The target was a cytotoxic translational repressor of a toxin-antitoxin stability system, from Methanomicrobiales.

Target sequence: MPYTVIWTEKALKNLKKLPRETAARIVAAVERTRANPLDHLHPLRGSPYFKLRVGNYRVILDLRKKAMIVYVIKVGKRENVYDRI

Starting nanobody, numbered sequentially along the chain: QVQLQESGGGLVQAGGSLRLSCAASERISSFKKMGWFRQAPGREREFLAQIIIELGLTYYAESVKDRTTISRDNAKNTVYLEMNNLNADDTGIYFCAATKKLSNLLGPDFDYWGQGTQVTVSS

Structure prediction before any mutation:
């Protein structure tokens, strides 16, 4: 059974600022993780969150294994996405 | 109550085009995504296209992507489906769908459905 991906309003706001093709790639990349999130997501050091790399962008995710849910928390460029986590 | 009403169906000649409209009972900006499906007699409902409303991102079923366009008009509170080069296999009932949920933005899950509009392609 695949995980449910839930996009937070913050993550959608982040995507809205990006070029349309970039946002589309990020959405598709995140949604592709549903079947096996642990195969694609890497733990973020010093944090309970995970990350997914999409080109120069990073997606910050909260993986809830018991509930089978992946929350998309934040999207940003590599150099500034980790601020305020 | 959310209501979706399709229009623009009817009889179309093979090789022709269709343009369907889906009018919503509330502003389409209140939905996270809207989409189009169809169902031919004796077949399962088939996804055609969807749009993520806030982002303007469109996604299409591979089988129809080359001849299909989903679009929106926020001022008219309406989402459209255009499809070209119709053939007999395009005959069926076409449904508009929508959801307010943030989950699985590319998945097939929709909470609100219209009654459908019949499209019949004559040879």
């Amino acid at each position: 059974m695949p995980y449910t991906v839930i996009w937070t309003e913050k993550a959608l706001k982040n995507l809205k600022k990006l070029p349309r093709e970039t946002a589309a790639r990020i959405v598709a990349a995140v949604e592709r993780t549903r079947a096996n999130p642990l195969d694609h997501l890497h733990p973020l050091r010093g944090s309970p969150y995970f990350k997914l790399r999409v080109g120069n962008y990073r997606v910050i995710l909260d993986l809830r294994k018991k509930a089978m849910i992946v929350y998309v928390i934040k999207v940003g460029k590599r150099e500034n996405v980790y601020d305020r986590i | 109550q959310v209501q979706l009403q399709e229009s623009g169906g009817g009889l179309v000649q093979a090789g022709g085009s269709l343009r369907l409209s889906c009018a919503a009972s509330e502003r389409i900006s209140s939905f996270k995504k809207m989409g189009w499906f169809r169902q031919a007699p004796g077949r399962e409902r088939e996804f055609l296209a969807q749009i993520i409303i806030e982002l303007g991102l469109t996604y299409y079923a591979e089988s129809v992507k080359d001849r299909t366009t989903i679009s929106r008009d926020n001022a008219k509170n309406t989402v459209y489906l255009e499809m070209n080069n119709l053939n007999a296999d395009d005959t069926g009932i076409y449904f508009c769908a929508a959801t307010k949920k943030l989950s699985n933005l590319l998945g097939p899950d929709f909470d609100y459905w219209g009654q459908g509009t019949q499209v019949t392609v004559s040879s």

All structures, and the effects of all edits, were predicted by computer rather than measured.

The first candidate made N104D and L105I in the nanobody's CDR3, and was predicted to hurt binding badly. Asn104 had paired its backbone with Val5 on a target strand, while its side chain hydrogen-bonded to the backbone of that valine and to the target's Arg34. Leu105 had rested against the target's Trp7. Aspartate lacks the amide donor and isoleucine branches closer to the backbone, but with no reliable pose for the candidate, neither could be singled out. The starting design remained the template.

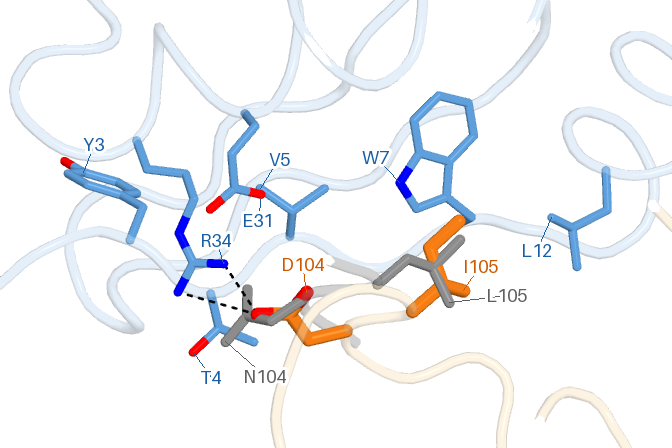
N104D and L105I near the target's Val5, Trp7 and Arg34, with old side chains gray, new ones orange and target residues blue. Throughout, dashed lines are the polar contacts of just the one model drawn; the text follows the consensus of the predictions, so the two can differ.

G56D and T58P, in CDR2, brought a predicted gain in complex formation. Gly56 had only grazed Arg20, on a target helix, whereas Asp56 hydrogen-bonded to it through its backbone and put a negative charge nearby. Position 58 went from no stable contact to brushing the same arginine, and proline may have stiffened the loop. Either edit could have been responsible, and both entered the template.

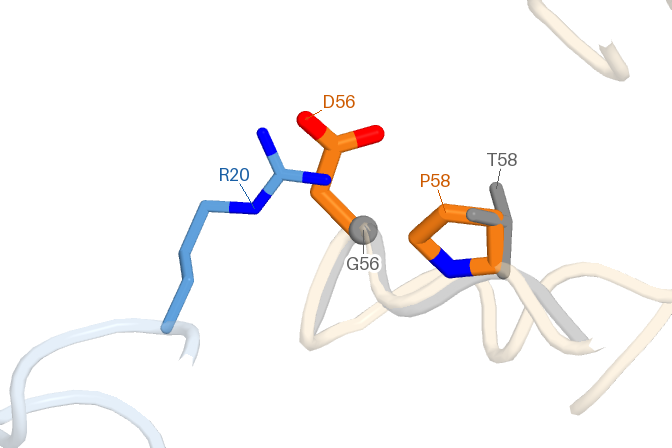
G56D and T58P beside the target's Arg20.

For the N104K and L106F candidate, the result was a large predicted loss against the template. Leu106 had lain along the target's helical Val27, Ala28 and Glu31. Phenylalanine may have been too bulky there, and lysine at 104 would bring a positive charge toward the target's Arg34. These remained guesses, since no dependable pose emerged.

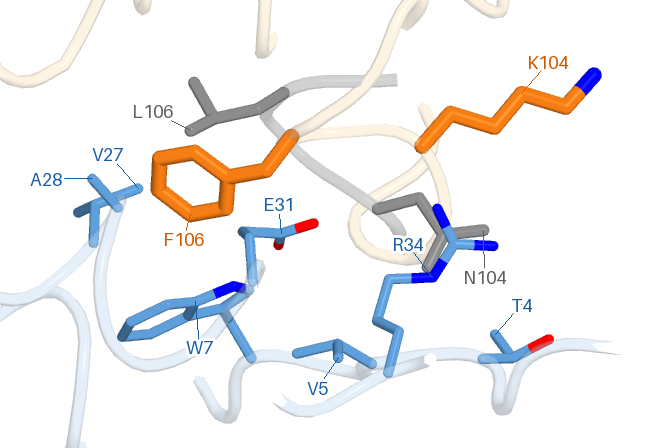
N104K and L106F laid onto the earlier design's pose, with the target's Val5, Val27, Ala28, Glu31 and Arg34.

The D56E and Y59F edits together were predicted to be about neutral. The longer Glu56 formed a salt bridge with the target's Arg20, and the binder's Glu54 gained one with the target's Lys16. Phe59, lacking a hydroxyl, gave up the hydrogen bond from Tyr59 to the backbone of the target's Ala24, although it packed against Ala24 and Val27. Gains and losses may have cancelled, and neither edit was kept.

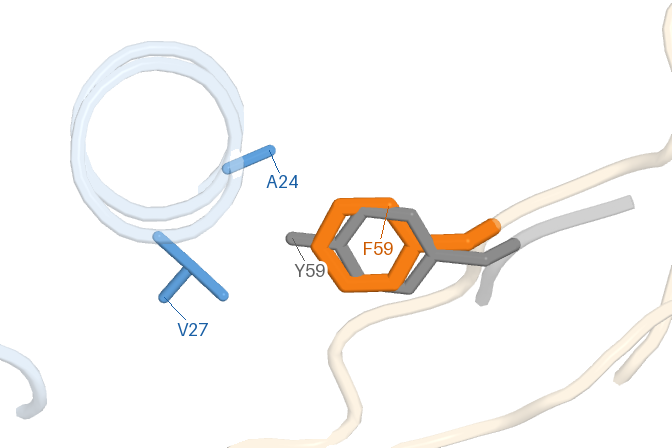
Y59F beside the target's Ala24 and Val27.

Combining L57G with Y59F led to a large predicted loss. Leu57 had covered the target's Ala24, and glycine made no lasting contact. Phe59 again lacked the hydrogen bond, and the binder's Glu54 stopped packing against the target's Lys16. Since Y59F had been tolerated alongside D56E, suspicion fell on the glycine, which removes a hydrophobic side chain and loosens the loop.

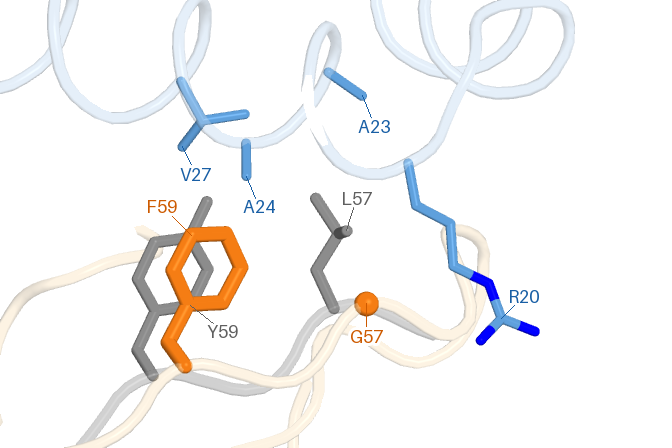
L57G and Y59F with the target's Arg20, Ala23, Ala24 and Val27.

With S103A and N104L, modelled binding fell far below that of the template. Position 103 only skimmed the target's strand before and after, but Leu104 lost all the hydrogen bonds of Asn104, including the backbone pairing with the target's Val5. The salt bridge from Lys32 in CDR1 to the target's Glu9 also disappeared. Losing the polar anchor at 104 seemed the likelier cause.

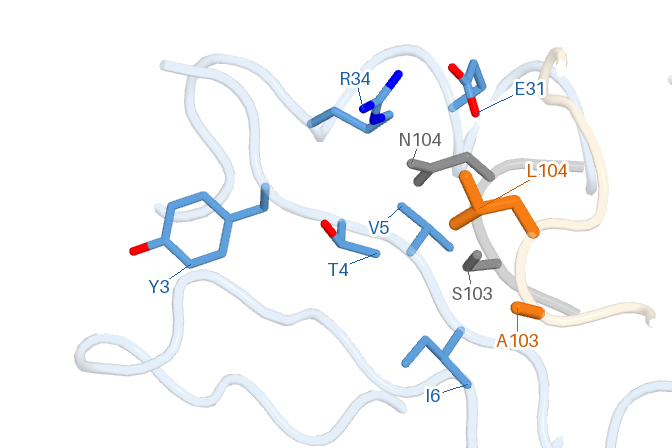
S103A and N104L near the target's Thr4, Val5, Ile6 and Arg34.

The Y59F and L105Y edits were predicted to hurt binding. Tyr105 kept the leucine's packing on the target's Trp7 and its backbone hydrogen bond to the target's Glu31, and also reached that chain's Leu12. Despite this and other added contacts, the binder lost both the Tyr59 hydrogen bond and the Lys32 salt bridge. Extra hydrophobic contact apparently did not make up for these polar interactions.

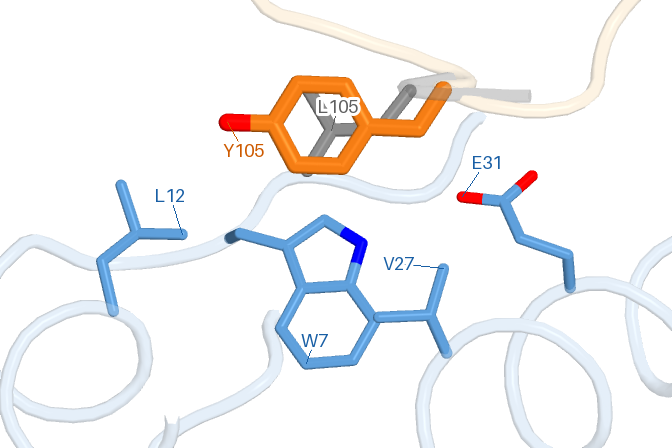
L105Y among the target's Trp7, Leu12, Val27 and Glu31.

L57V with D109E produced a predicted gain. Val57 packed against the target's Arg20 as well as Ala24, while the binder's Tyr59 gained contact with the target's Val27, and its Leu102 with the target's Leu12. A shorter hydrophobic side chain may have let CDR2 settle more snugly. Position 109, in CDR3, made no stable contact as either acid, though an indirect effect could not be excluded. Both edits joined the template.

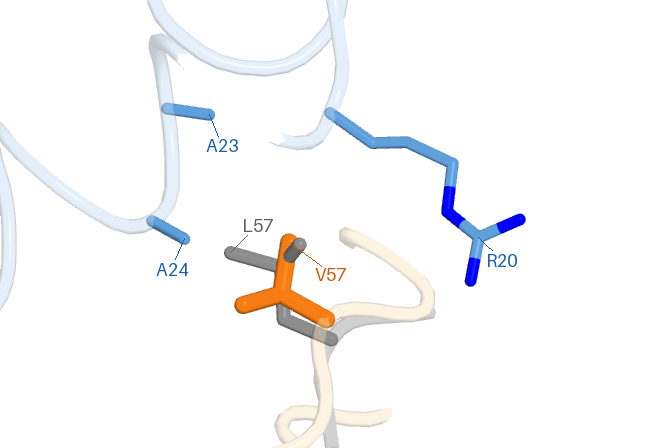
L57V beside the target's Arg20, Ala23 and Ala24.

For the single edit S103I, predicted binding improved over the template. Like the serine, Ile103 only brushed the target's Thr4, Val5 and Ile6, so its own contacts did not explain the result. The new packing was in CDR2, where Glu54 and Leu55 met the target's Leu12. Beta-branched residues favor an extended backbone, so isoleucine may have steadied CDR3 for strand pairing. This candidate became the template.

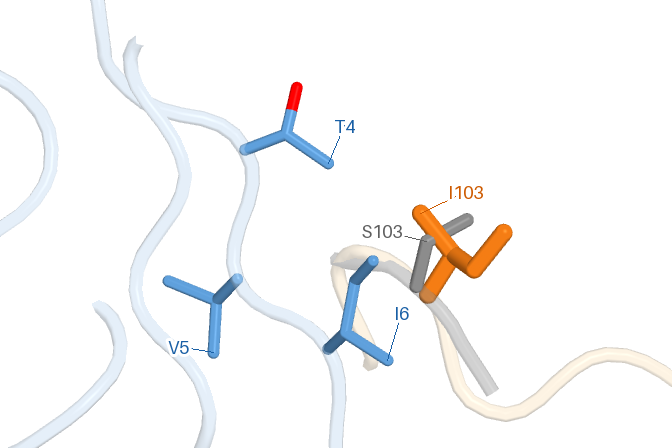
S103I alongside the target's Thr4, Val5 and Ile6.

The L102Y edit, in CDR3, was predicted to weaken binding greatly. Leu102 had paired its backbone with the target's Trp7 and nestled among that residue, Glu9 and Leu12. Tyrosine preserved the pairing and most of the packing but lost the target's Glu9, while the binder's Glu54 and Leu55 came away from the target's Leu12. The rigid ring probably fitted poorly in this space shared by two loops.

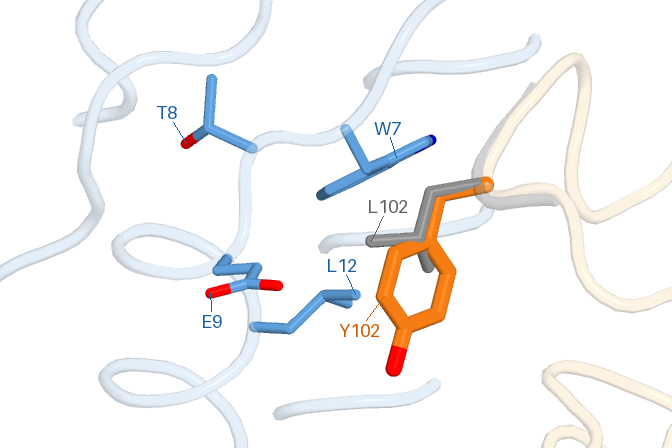
L102Y with the target's Trp7, Glu9 and Leu12.

N104I and L106R together gave a large predicted loss. The pose shifted, leaving Ile104 with none of the asparagine's hydrogen bonds and Arg106 without steady contact where leucine had covered the target's Val27, Ala28 and Glu31. The binder's Tyr59 slid along that helix, away from the target's Ala24. A polar site had received a hydrophobic residue and a largely hydrophobic site a charged one, and either mismatch could have mattered.

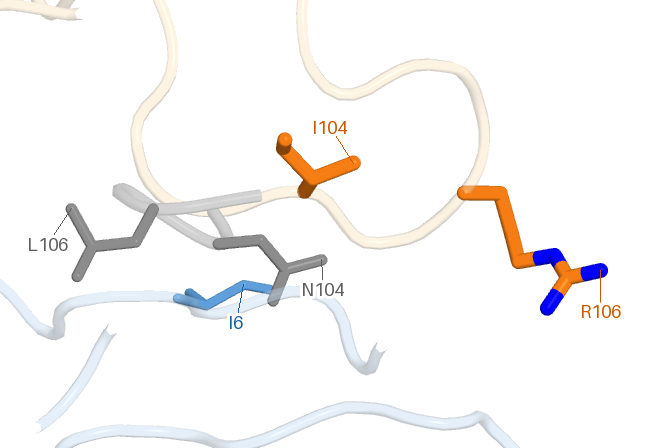
N104I and L106R near the target's Ile6, with the old binder laid onto the new pose.

The L55F and Y59W candidate came out far below the template in predicted binding. Leu55 had fitted against the target's Leu12, Leu15 and Lys16, whereas phenylalanine kept only Leu15 and turned toward Ala23 and Val27. Trp59 packed on the target's Ala24 and Ala28 but lost the tyrosine's hydrogen bond. The binder's Asp56 also stopped packing against the target's Arg20, suggesting that the larger rings had unseated CDR2.

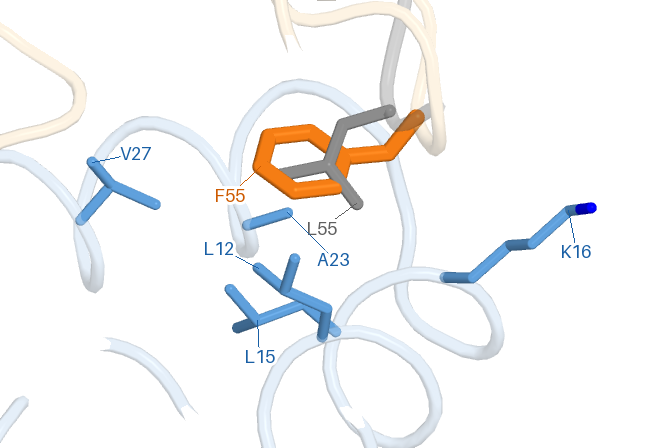
L55F among the target's Leu12, Leu15, Lys16, Ala23 and Val27.

The L102F and N104I edits were predicted to hurt binding severely. Phe102 retained only the target's Leu12, and Ile104 only the target's Thr4. Both backbone pairings with the target's strand, at Trp7 and Val5, were gone, as was the salt bridge from the binder's Lys32. CDR3 seemed to have lost its grip on the strand edge, though the blame could not be divided.

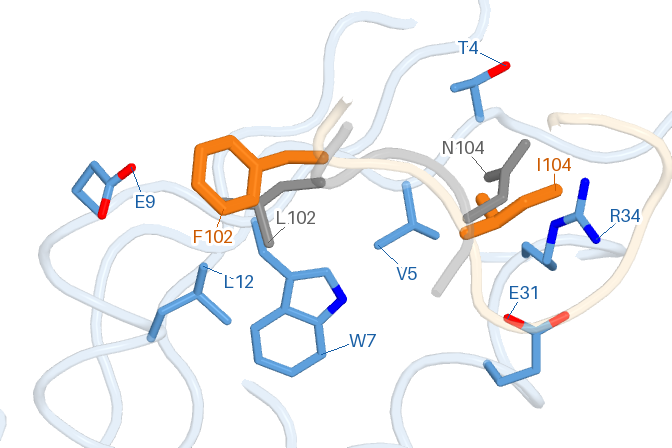
L102F and N104I with the target's Thr4, Val5, Trp7, Glu9, Leu12 and Arg34.

Y59E with I103L caused a large predicted loss in complex formation. Tyr59 had hydrogen-bonded to the backbone of the target's Ala24 and packed on Ala24 and Val27, but glutamate held no steady contact. A carboxylate can neither donate that bond nor cover a nonpolar surface well. Leu103 gained packing on the target's Thr4 but gave up beta branching, which may also have counted.

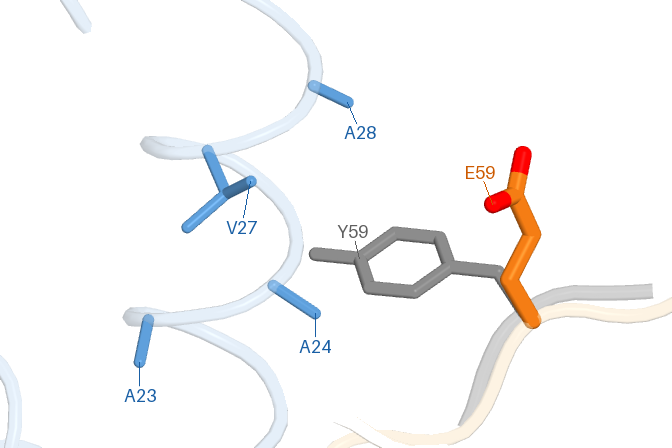
Y59E near the target's Ala23, Ala24, Val27 and Ala28.

For L102V and L105R, the result was a large predicted loss against the template. The binder moved to a different pose, in which Val102 packed only on the target's Glu9 and no longer paired with its Trp7. Arg105 left that tryptophan and ended up near the like charge of the target's Arg64. Shortening one leucine and charging the other probably removed too much of the hydrophobic cover around the indole.

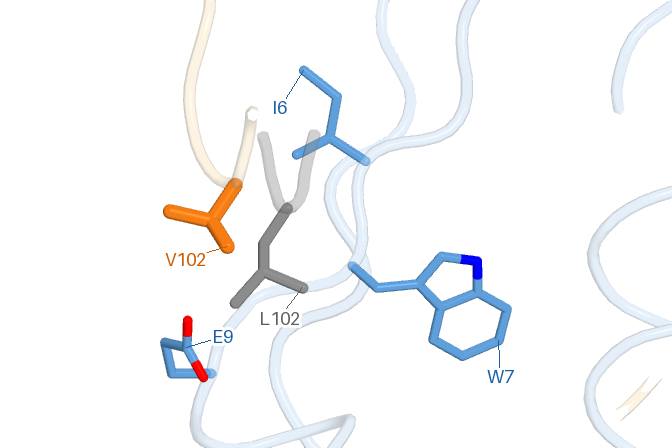
L102V near the target's Ile6, Trp7 and Glu9, with the old binder laid onto the new pose.

The N104I edit on its own was predicted to hurt binding badly. Isoleucine packed against the target's Thr4 and Ile6 but made none of the hydrogen bonds to its Val5 or Arg34. The disturbance reached CDR2, where Tyr59 lost its hold on the target's Ala24. This edit alone thus sufficed for a large loss, so the earlier candidates carrying it said little about their accompanying edits.

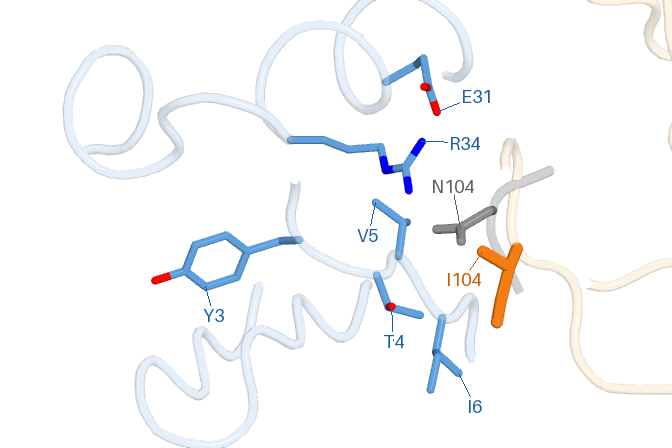
N104I with the target's Thr4, Val5, Ile6 and Arg34.

The best design overall was the S103I candidate, carrying G56D, L57V, T58P, S103I and D109E. It was predicted to bind far better than the starting nanobody, with a confidently modelled interface in which Asp56 formed a salt bridge with the target's Arg20.

Final sequence: QVQLQESGGGLVQAGGSLRLSCAASERISSFKKMGWFRQAPGREREFLAQIIIELDVPYYAESVKDRTTISRDNAKNTVYLEMNNLNADDTGIYFCAATKKLINLLGPEFDYWGQGTQVTVSS

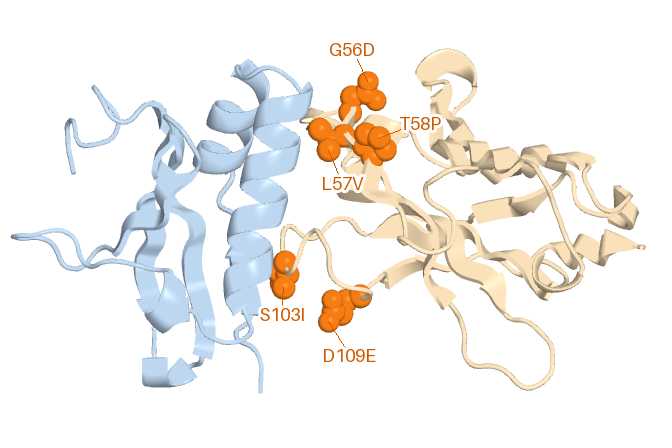
The whole final complex, with the target pale blue, the binder pale orange and side chains that differ from the start as orange spheres.

The predictions favored a binder whose CDR3 paired with the target's strand, with position 102 against Trp7 and position 104 against Val5. At binder position 104 they favored asparagine, whose amide bonded to both the target's backbone and its Arg34. Every candidate replacing it fared far worse. Leucine was preferred at 102, and isoleucine over serine at 103. Leucines at 105 and 106 covered the target's Trp7 and its helix around Val27, although their replacements were tested only alongside other edits.

In CDR2, the favored combination was leucine at 55 against the target's Leu12, Leu15 and Lys16, an acid at 56 by its Arg20, a compact valine at 57 over its Ala24, and proline at 58. Tyrosine at 59 supplied both packing and a hydrogen bond, and Lys32 in CDR1 matched the target's Glu9. The things to avoid, as predicted, were an aromatic ring at 102 and a hydrophobic residue at 104 and, less certainly, glycine at 57, larger rings at 55 and 59, and charges at 59, 105 or 106.